User: The target is a Bet v I/Major latex protein domain-containing protein from Dothideomycetes.

Target sequence: MPFPVLFAIDGSHRHEIMLVESTDSLKALNAKISSLAADSPNCQEFMSKYKKKGGAQHITEMKVRWSTAGREAKTWPATTTVTQDNLEAVLKMVEISGIGRDVLEVKLEAGEEEGKE

Starting antibody Fv: VH: EVQLVESGGGLVQPGGSLRLSCAASGFTFSYYDMNWVRQAPGKGLEWVGEISNKLEGGTTHYAESVKGRFTISRDDSKNSLYLQMNSLKTEDTAVYYCARRGTPTINGGSVTPTFDPWGQGTTVTVSS VL: DIVMTQTPLSLSVTPGQPASISCKSSQSFVGKWELLFINWVLQKPGQSPQRLIYEVSKRASGVPDRFSGSGSGTDFTLKISRVEAEDVGVYYCMQGFEGTTFGQGTKLEIK

Here is the predicted structure of the unmutated complex.
């Protein structure tokens, strides 16, 4: 059953919301986030400067920022880098924690897709 | 311009080995999944395998017909994709293409995980 | 494994007439994010394959608007409203959702 996840583009204070399945692959998750980030008003502030540059932006890192509320700092990391191997467990933990606690953060980098004529 | 150029094809006897290369240019190679697809003479397209991008950890997946005999690797510093083919069979005779799987971008465009571009292909003939 | 089954496997069409190619998948694709992986590829005589239709229905750059794609679930269709001589080649449907699987190909020829 799909559940909501908050995400933010690294360096942004604005969050977007998406529906995920705990069994989504990193490839599927990348597709969902990239599509929403391109069109969402909640991501527009950061994305409009990249549109002006004309370069494509790629997600190069995903991590979850864990809320500190109700969690012991010695045993709970501030962030966890998402990998294909841990993704299902990470998404299940986000689901169990409830909406609005943990945020998926994505890092963008410009690609070289705008090549020579 | 985005380009893929395969090389390394040739004639080899059954049981032999051959290593194919695919040189990439015009894009940031590490961001993309890379694929091998082959086409036997007079036949259709057959997927061989994929190696994932840097975000996804460079993991490999293979068609059942080549699993255990073929190994896909990549060297992102050289913008190169490789196919190591061992224990070759006459059924492996084909033109081998490399293909880039599109990755999502965030610049007002659509998310398109399709194969574009394709290389020109390199011919592998496995014959006694 | 997801199987993609094309019909017909061969078409001979008079120039200017329509053509239609069916592709049936062994697995249902209905969600927006699953349909991203349903594509059509064209291989013209003597050439490498090239992208034709992506995301079920979107034309690749440079593809004329006489080409259209549609479908959902298990049934996908490529249509050419008016076949031209340059359209000869082999058309493949494909899925990239779980591994990659091509249909058998449909050879289009001009009568």
């Amino acid at each position: 059953m799909p559940f909501p996840v908050l995400f933010a583009i690294d360096g942004s204070h604005r969050h977007e919301i998406m529906l995920v399945e705990s069994t989504d692959s990193l490839k599927a998750l990348n597709a969902k986030i990239s599509s929403l980030a391109a069109d969402s008003p909640n991501c527009q502030e950061f994305m409009s400067k990249y549109k002006k540059k004309g370069g494509a932006q790629h997600i190069t890192e995903m991590k979850v920022r864990w809320s500190t509320a109700g969690r012991e700092a010695k045993t709970w990391p501030a962030t966890t880098t998402v990998t294909q191997d841990n993704l299902e467990a990470v998404l299940k933990m986000v689901e169990i924690s409830g909406i609005g606690r943990d945020v998926l953060e994505v890092k963008l980098e410009a690609g070289e897709e705008e090549g020579k004529e | 311009e985005v380009q893929l150029v395969e090389s390394g094809g040739g004639l080899v006897q059954p049981g032999g080995s051959l290593r194919l290369s695919c040189a990439a240019s015009g894009f940031t190679f590490s961001y993309y999944d890379m694929n091998w697809v082959r086409q036997a003479p007079g036949k259709g397209l057959e997927w061989v395998g994929e190696i994932s991008n840097k975000l996804e950890g460079g993991t490999t997946h293979y068609a059942e017909s080549v699993k255990g005999r073929f190994t896909i690797s990549r060297d992102d510093s050289k913008n190169s994709l490789y196919l190591q083919m061992n224990s070759l069979k006459t059924e492996d005779t084909a033109v081998y293409y490399c293909a880039r799987r599109g990755t999502p971008t965030i610049n007002g465009g659509s998310v398109t995980p399709t194969f574009d571009p394709w290389g020109q292909g390199t011919t592998v003939t496995v014959s006694s | 494994d997801i199987v993609m089954t094309q019909t017909p496997l061969s078409l001979s069409v008079t120039p200017g007439q329509p053509a239609s190619i069916s592709c049936k998948s062994s697995q249902s694709f209905v969600g927006k994010w699953e349909l991203l992986f349903i594509n059509w590829v064209l291989q013209k005589p003597g050439q490498s394959p090239q992208r034709l239709i992506y995301e079920v229905s979107k034309r690749a750059s440079g593809v004329p608007d006489r080409f259209s794609g549609s479908g959902s679930g298990t049934d996908f269709t490529l249509k050419i409203s008016r076949v031209e001589a340059e359209d000869v080649g082999v058309y493949y449907c494909m899925q990239g959702f779980e591994g990659t699987t091509f249909g058998q190909g449909t050879k289009l020829e001009i009568k």

Reply: All structures and outcomes here are computed predictions, not measurements, and real binding may differ.

User: The first trial is VH D33Y, replacing an aspartate that forms a salt bridge with target K27. What happens?

Reply: Predicted binding is about the same, so the starting design remains the baseline. The tyrosine rests against target K27. VH E56 also loses its salt bridge to that lysine, but VH E50 forms one, which may compensate.

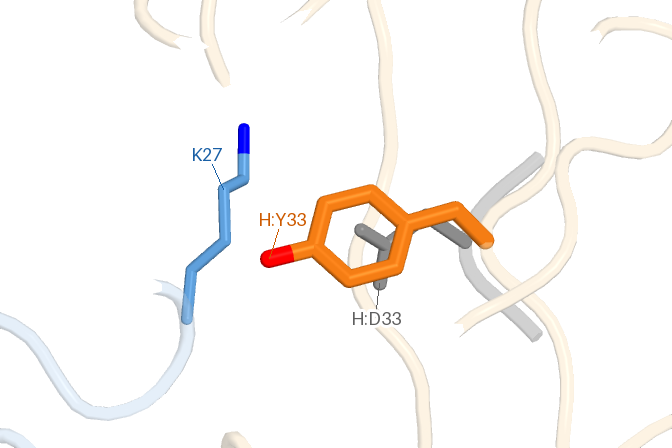
VH D33Y beside target K27, with the old side chain gray, the new one orange and target residues blue. Here and below, any dashes link polar atoms that lie close in one sampled model; the text goes by what most predictions agree on, which may be fewer bonds.

User: VH Y31 lies against target H58, T60 and G111, and hydrogen-bonds to E109 and the A110 backbone. What does Y31F do?

Reply: It brings a predicted gain and joins the baseline. Phenylalanine touches the same residues without the hydrogen bonds, and VH K54 gains a salt bridge to target E109. Removing the hydroxyl may free that glutamate for a charged partner while preserving the ring's fit.

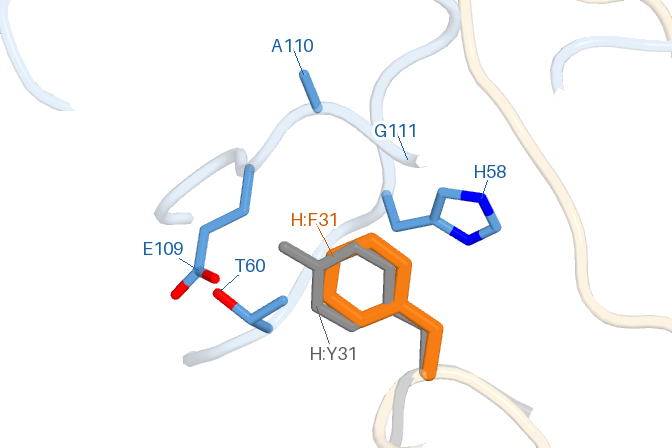
VH Y31F with target H58, T60, E109, A110 and G111.

User: What about VH F31L, D33A and T105I with VL Y54F? VH F31 covers that patch, VH D33 pairs with target K27, VH T105 touches target A56 and H58, and VL Y54 grazes target E117.

Reply: The combination ranks lower and is dropped. The binder shifts: VH L31 only brushes target H58, VH I105 keeps target A56, and VH A33 and VL F54 make no lasting contact. Losing the ring and the charge could explain it, though no mutation is isolated.

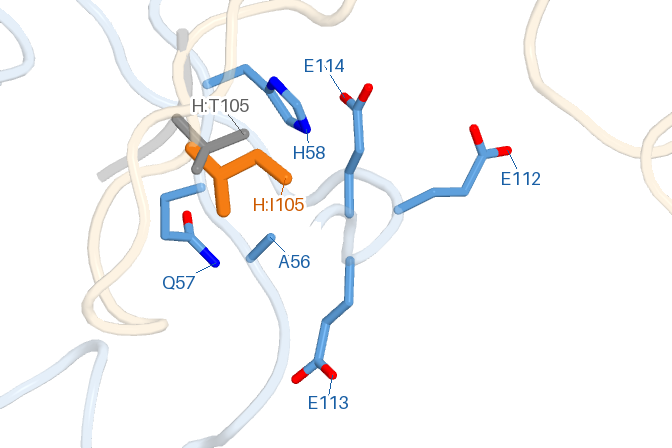
VH T105I with target A56, Q57, H58 and E112 to E114.

User: VH S110 just reaches target E117. How does S110T fare?

Reply: It ranks level with the baseline and is not kept. Threonine has no stable target contact, so its extra methyl group probably has little to act on.

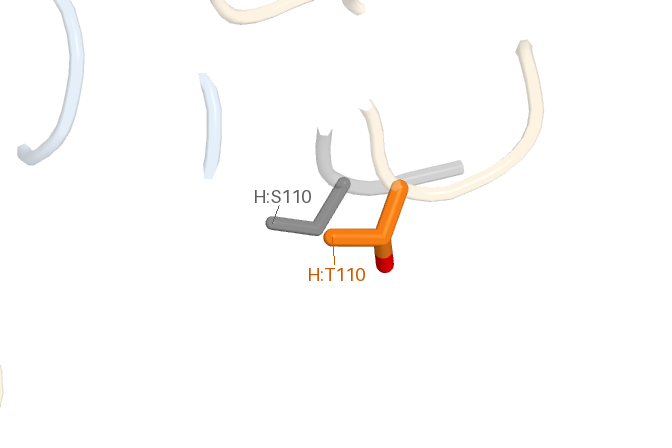
Close-up of VH S110T.

User: VH L55, in CDR-H2, sits against target N30 and the strand from I59 to M62. What comes of L55D?

Reply: A large predicted loss, so leucine stays. The binder can no longer be placed reliably on the target. Aspartate probably sacrifices hydrophobic packing while bringing a negative charge near target E61.

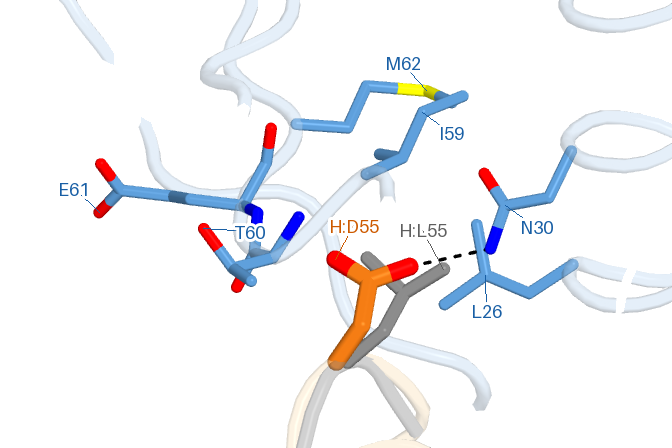
VH L55D with target L26, N30 and I59 to M62.

User: What about VH T105K, N107K, G108P and D116G, all in CDR-H3? Beforehand, T105 touches target A56 and H58, N107 touches target K51, G108 skims target A56 and E114 to K116, and D116 lies near target E117.

Reply: Predicted binding is stronger, and all four enter the baseline. VH K105 keeps the threonine's contacts and adds a salt bridge to target E117, while VH G116 has no steady partner. VH K107 brushes target A38 and A56, and VH P108 brushes target A38 and D39. A more positive loop plausibly suits the target's acidic tail, but no single mutation can take the credit.

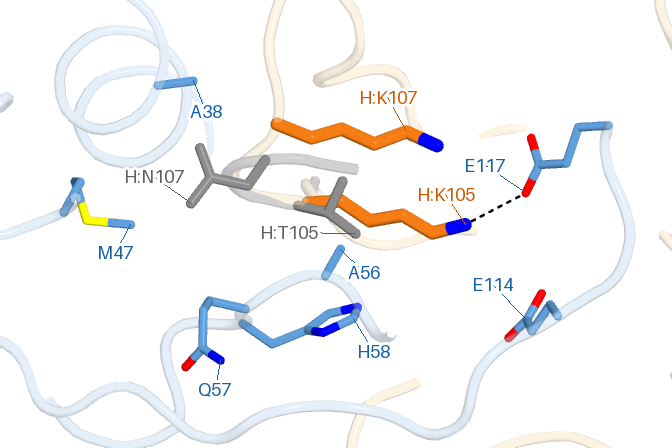
VH T105K and N107K with target A38, M47, A56 to H58, E114 and E117.

User: VL V56 has no consistent contact with the target. Does V56A matter?

Reply: The prediction hardly moves, and the baseline stands. Alanine is likewise out of contact, suggesting little direct role for this position.

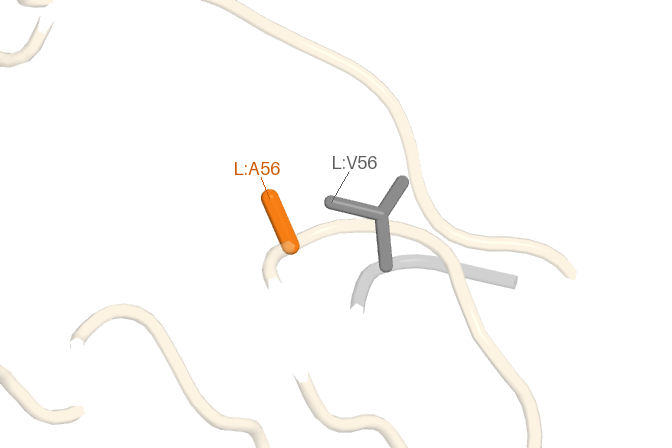
Close-up of VL V56A.

User: VH P113, in CDR-H3, also lacks a consistent target contact. Does P113V matter?

Reply: This design ranks higher and becomes the baseline. Valine makes no steady contact either, but VH Y32 now leans on target H58, and VH P104 touches target S34 and hydrogen-bonds through its backbone to target H58. Meanwhile, VH K54 loses its salt bridge, and VH I106 loses target M47 and L108. The effect seems indirect: removing proline's backbone constraint may let the loop settle differently.

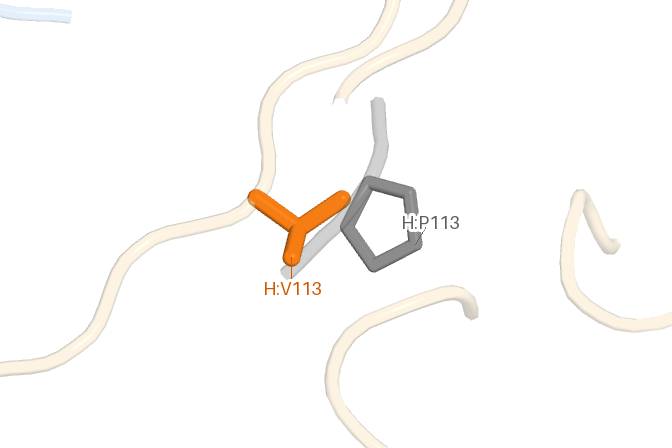
Close-up of VH P113V.

User: VH R101 lies against target K27, positive beside positive. What happens with R101L?

Reply: Predicted binding is essentially unchanged, so arginine stays. Leucine does not engage the target, and VH E50 replaces VH E56 as a partner for target K27. Relief from repulsion may be offset by lost packing.

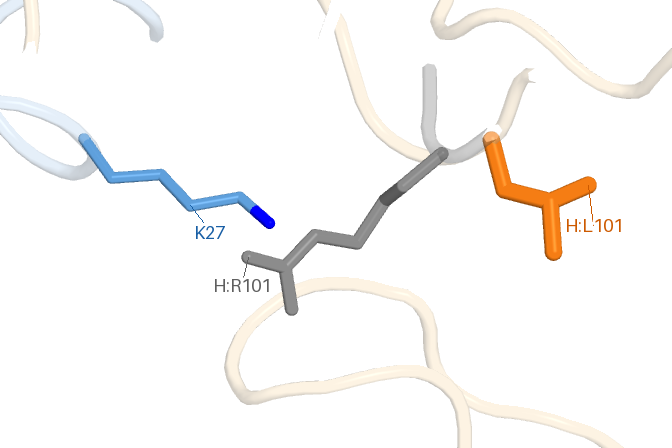
VH R101L with target K27.

User: Consider VH G26K, F31S and G109V with VL W33S. VH G26 grazes target E112 and E113, VH F31 covers the patch around target H58, VH G109 shares a backbone hydrogen bond with target A38, and VL W33 rests on target A28, A31 and K32.

Reply: The result is a predicted loss, and none is kept. VH K26 has no stable contact and VH S31 only skims target H58, although VH V109 retains the backbone bond. VL S33 loses target A28. Trading the aromatic rings for serines likely costs packing, but the individual effects cannot be separated.

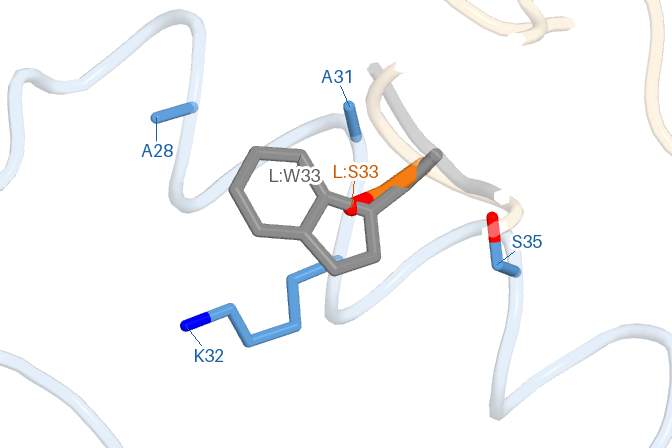
VL W33S with target A28, A31, K32 and S35.

User: How about VH L55D and E56Q with VL K32H and W33E? VH L55 and VL W33 pack as before, VH E56 touches target L26 and pairs with target K27, and VL K32 forms a salt bridge with target D39.

Reply: Predicted binding is far weaker, and the baseline holds. No dependable arrangement of the complex emerges, so new contacts cannot be described. VH L55D has that effect alone and may suffice here, leaving the other mutations' roles unclear.

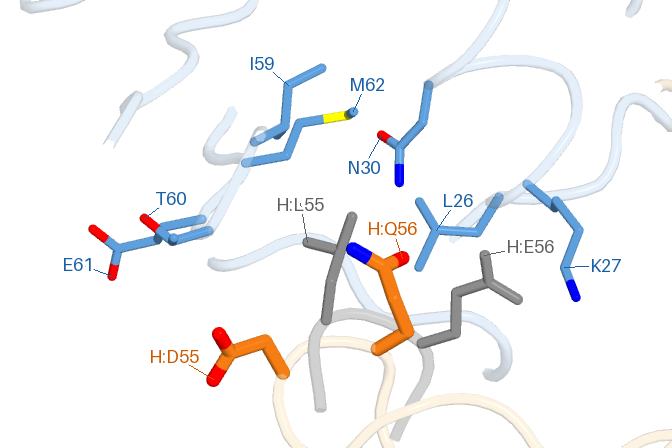
VH L55D and E56Q with target L26, K27, N30 and I59 to M62.

User: VL E34 makes no lasting target contact. What does E34A do?

Reply: It gives neither a clear predicted gain nor a loss, and is left out. Alanine finds no partner either, so this charge seems unimportant to the interface.

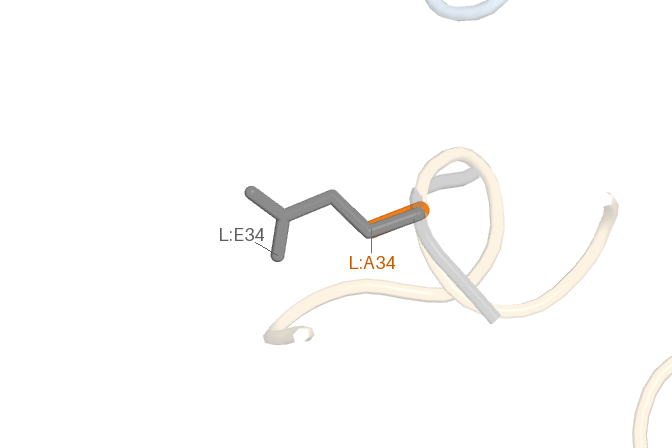
Close-up of VL E34A.

User: What about VH E56Q, G109K and S110P with VL W33Y? VH E56 pairs with target K27, VH G109 bonds to the target A38 backbone, VH S110 brushes target A38 and D39, and VL W33 lies on target A28, A31 and K32.

Reply: This set ranks far lower and is discarded. VH Q56 keeps only target L26, VH K109 touches target A38 without the backbone bond, and VH P110 has no steady contact. VL Y33 trades target A28 for S35. The salt bridges from VH D33 and VL K32 also disappear. Lost charge pairing and a disturbed loop are plausible causes, though neither is tested separately.

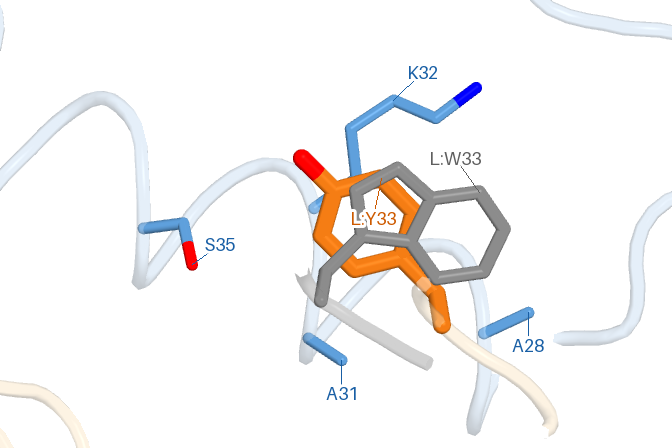
VL W33Y with target A28, A31, K32 and S35.

User: How do VH D33Q, E56D, T103S and P108G fare together? D33 and E56 pair with target K27, T103 grazes target H58, and P108 now rests on target Y50 and K51.

Reply: The predicted loss is large, so the baseline is unchanged. With no reliable placement of the binder, the cause is uncertain. Neutralizing one acid and shortening the other may disrupt pairing with target K27, while glycine may loosen CDR-H3.

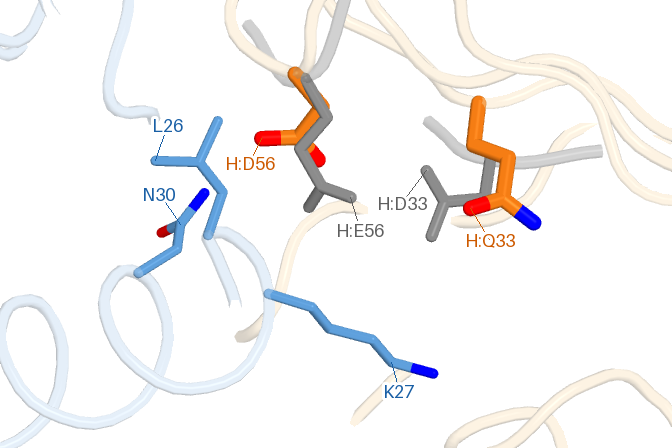
VH E56D and D33Q with target L26, K27 and N30.

User: Which design is best overall?

Reply: The one carrying VH Y31F, T105K, N107K, G108P, P113V and D116G. It ranks far higher than the start, with a confidently predicted interface.

Its sequence: VH: EVQLVESGGGLVQPGGSLRLSCAASGFTFSFYDMNWVRQAPGKGLEWVGEISNKLEGGTTHYAESVKGRFTISRDDSKNSLYLQMNSLKTEDTAVYYCARRGTPKIKPGSVTVTFGPWGQGTTVTVSS VL: DIVMTQTPLSLSVTPGQPASISCKSSQSFVGKWELLFINWVLQKPGQSPQRLIYEVSKRASGVPDRFSGSGSGTDFTLKISRVEAEDVGVYYCMQGFEGTTFGQGTKLEIK

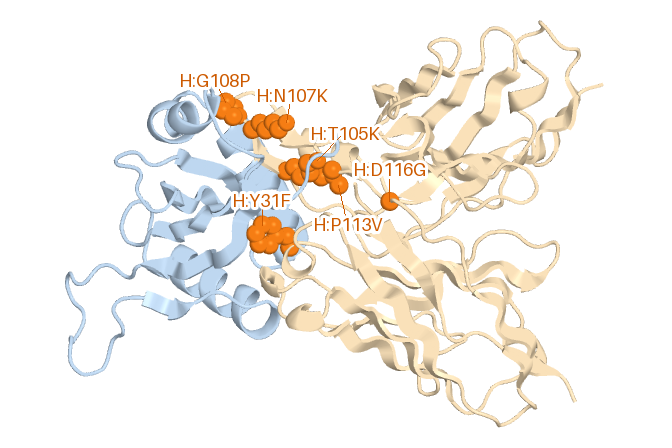
The whole final complex, with the target pale blue, the binder pale orange and side chains changed from the start as orange spheres.

User: What does this target want from a binder?

Reply: The predictions favor nonpolar packing on the target's strands: phenylalanine at VH 31 against target H58, T60 and E109 to G111, and leucine at VH 55 against target I59 to M62. They also favor acidic partners for target K27, here VH D33 and E56, although VH E50 appears able to stand in.

Along the target helix from A28 to D39, the best model places VH P104, VH I106 and VL W33 for packing, VH G109 for a backbone hydrogen bond, and VL K32 for a salt bridge, though none is tested alone. The favored CDR-H3 is more positive than at the start and has valine rather than proline at VH 113.

The clearest thing to avoid is aspartate at VH 55. The predictions also disfavor combinations that remove the ring at VH 31 or leave target K27 without an acidic partner.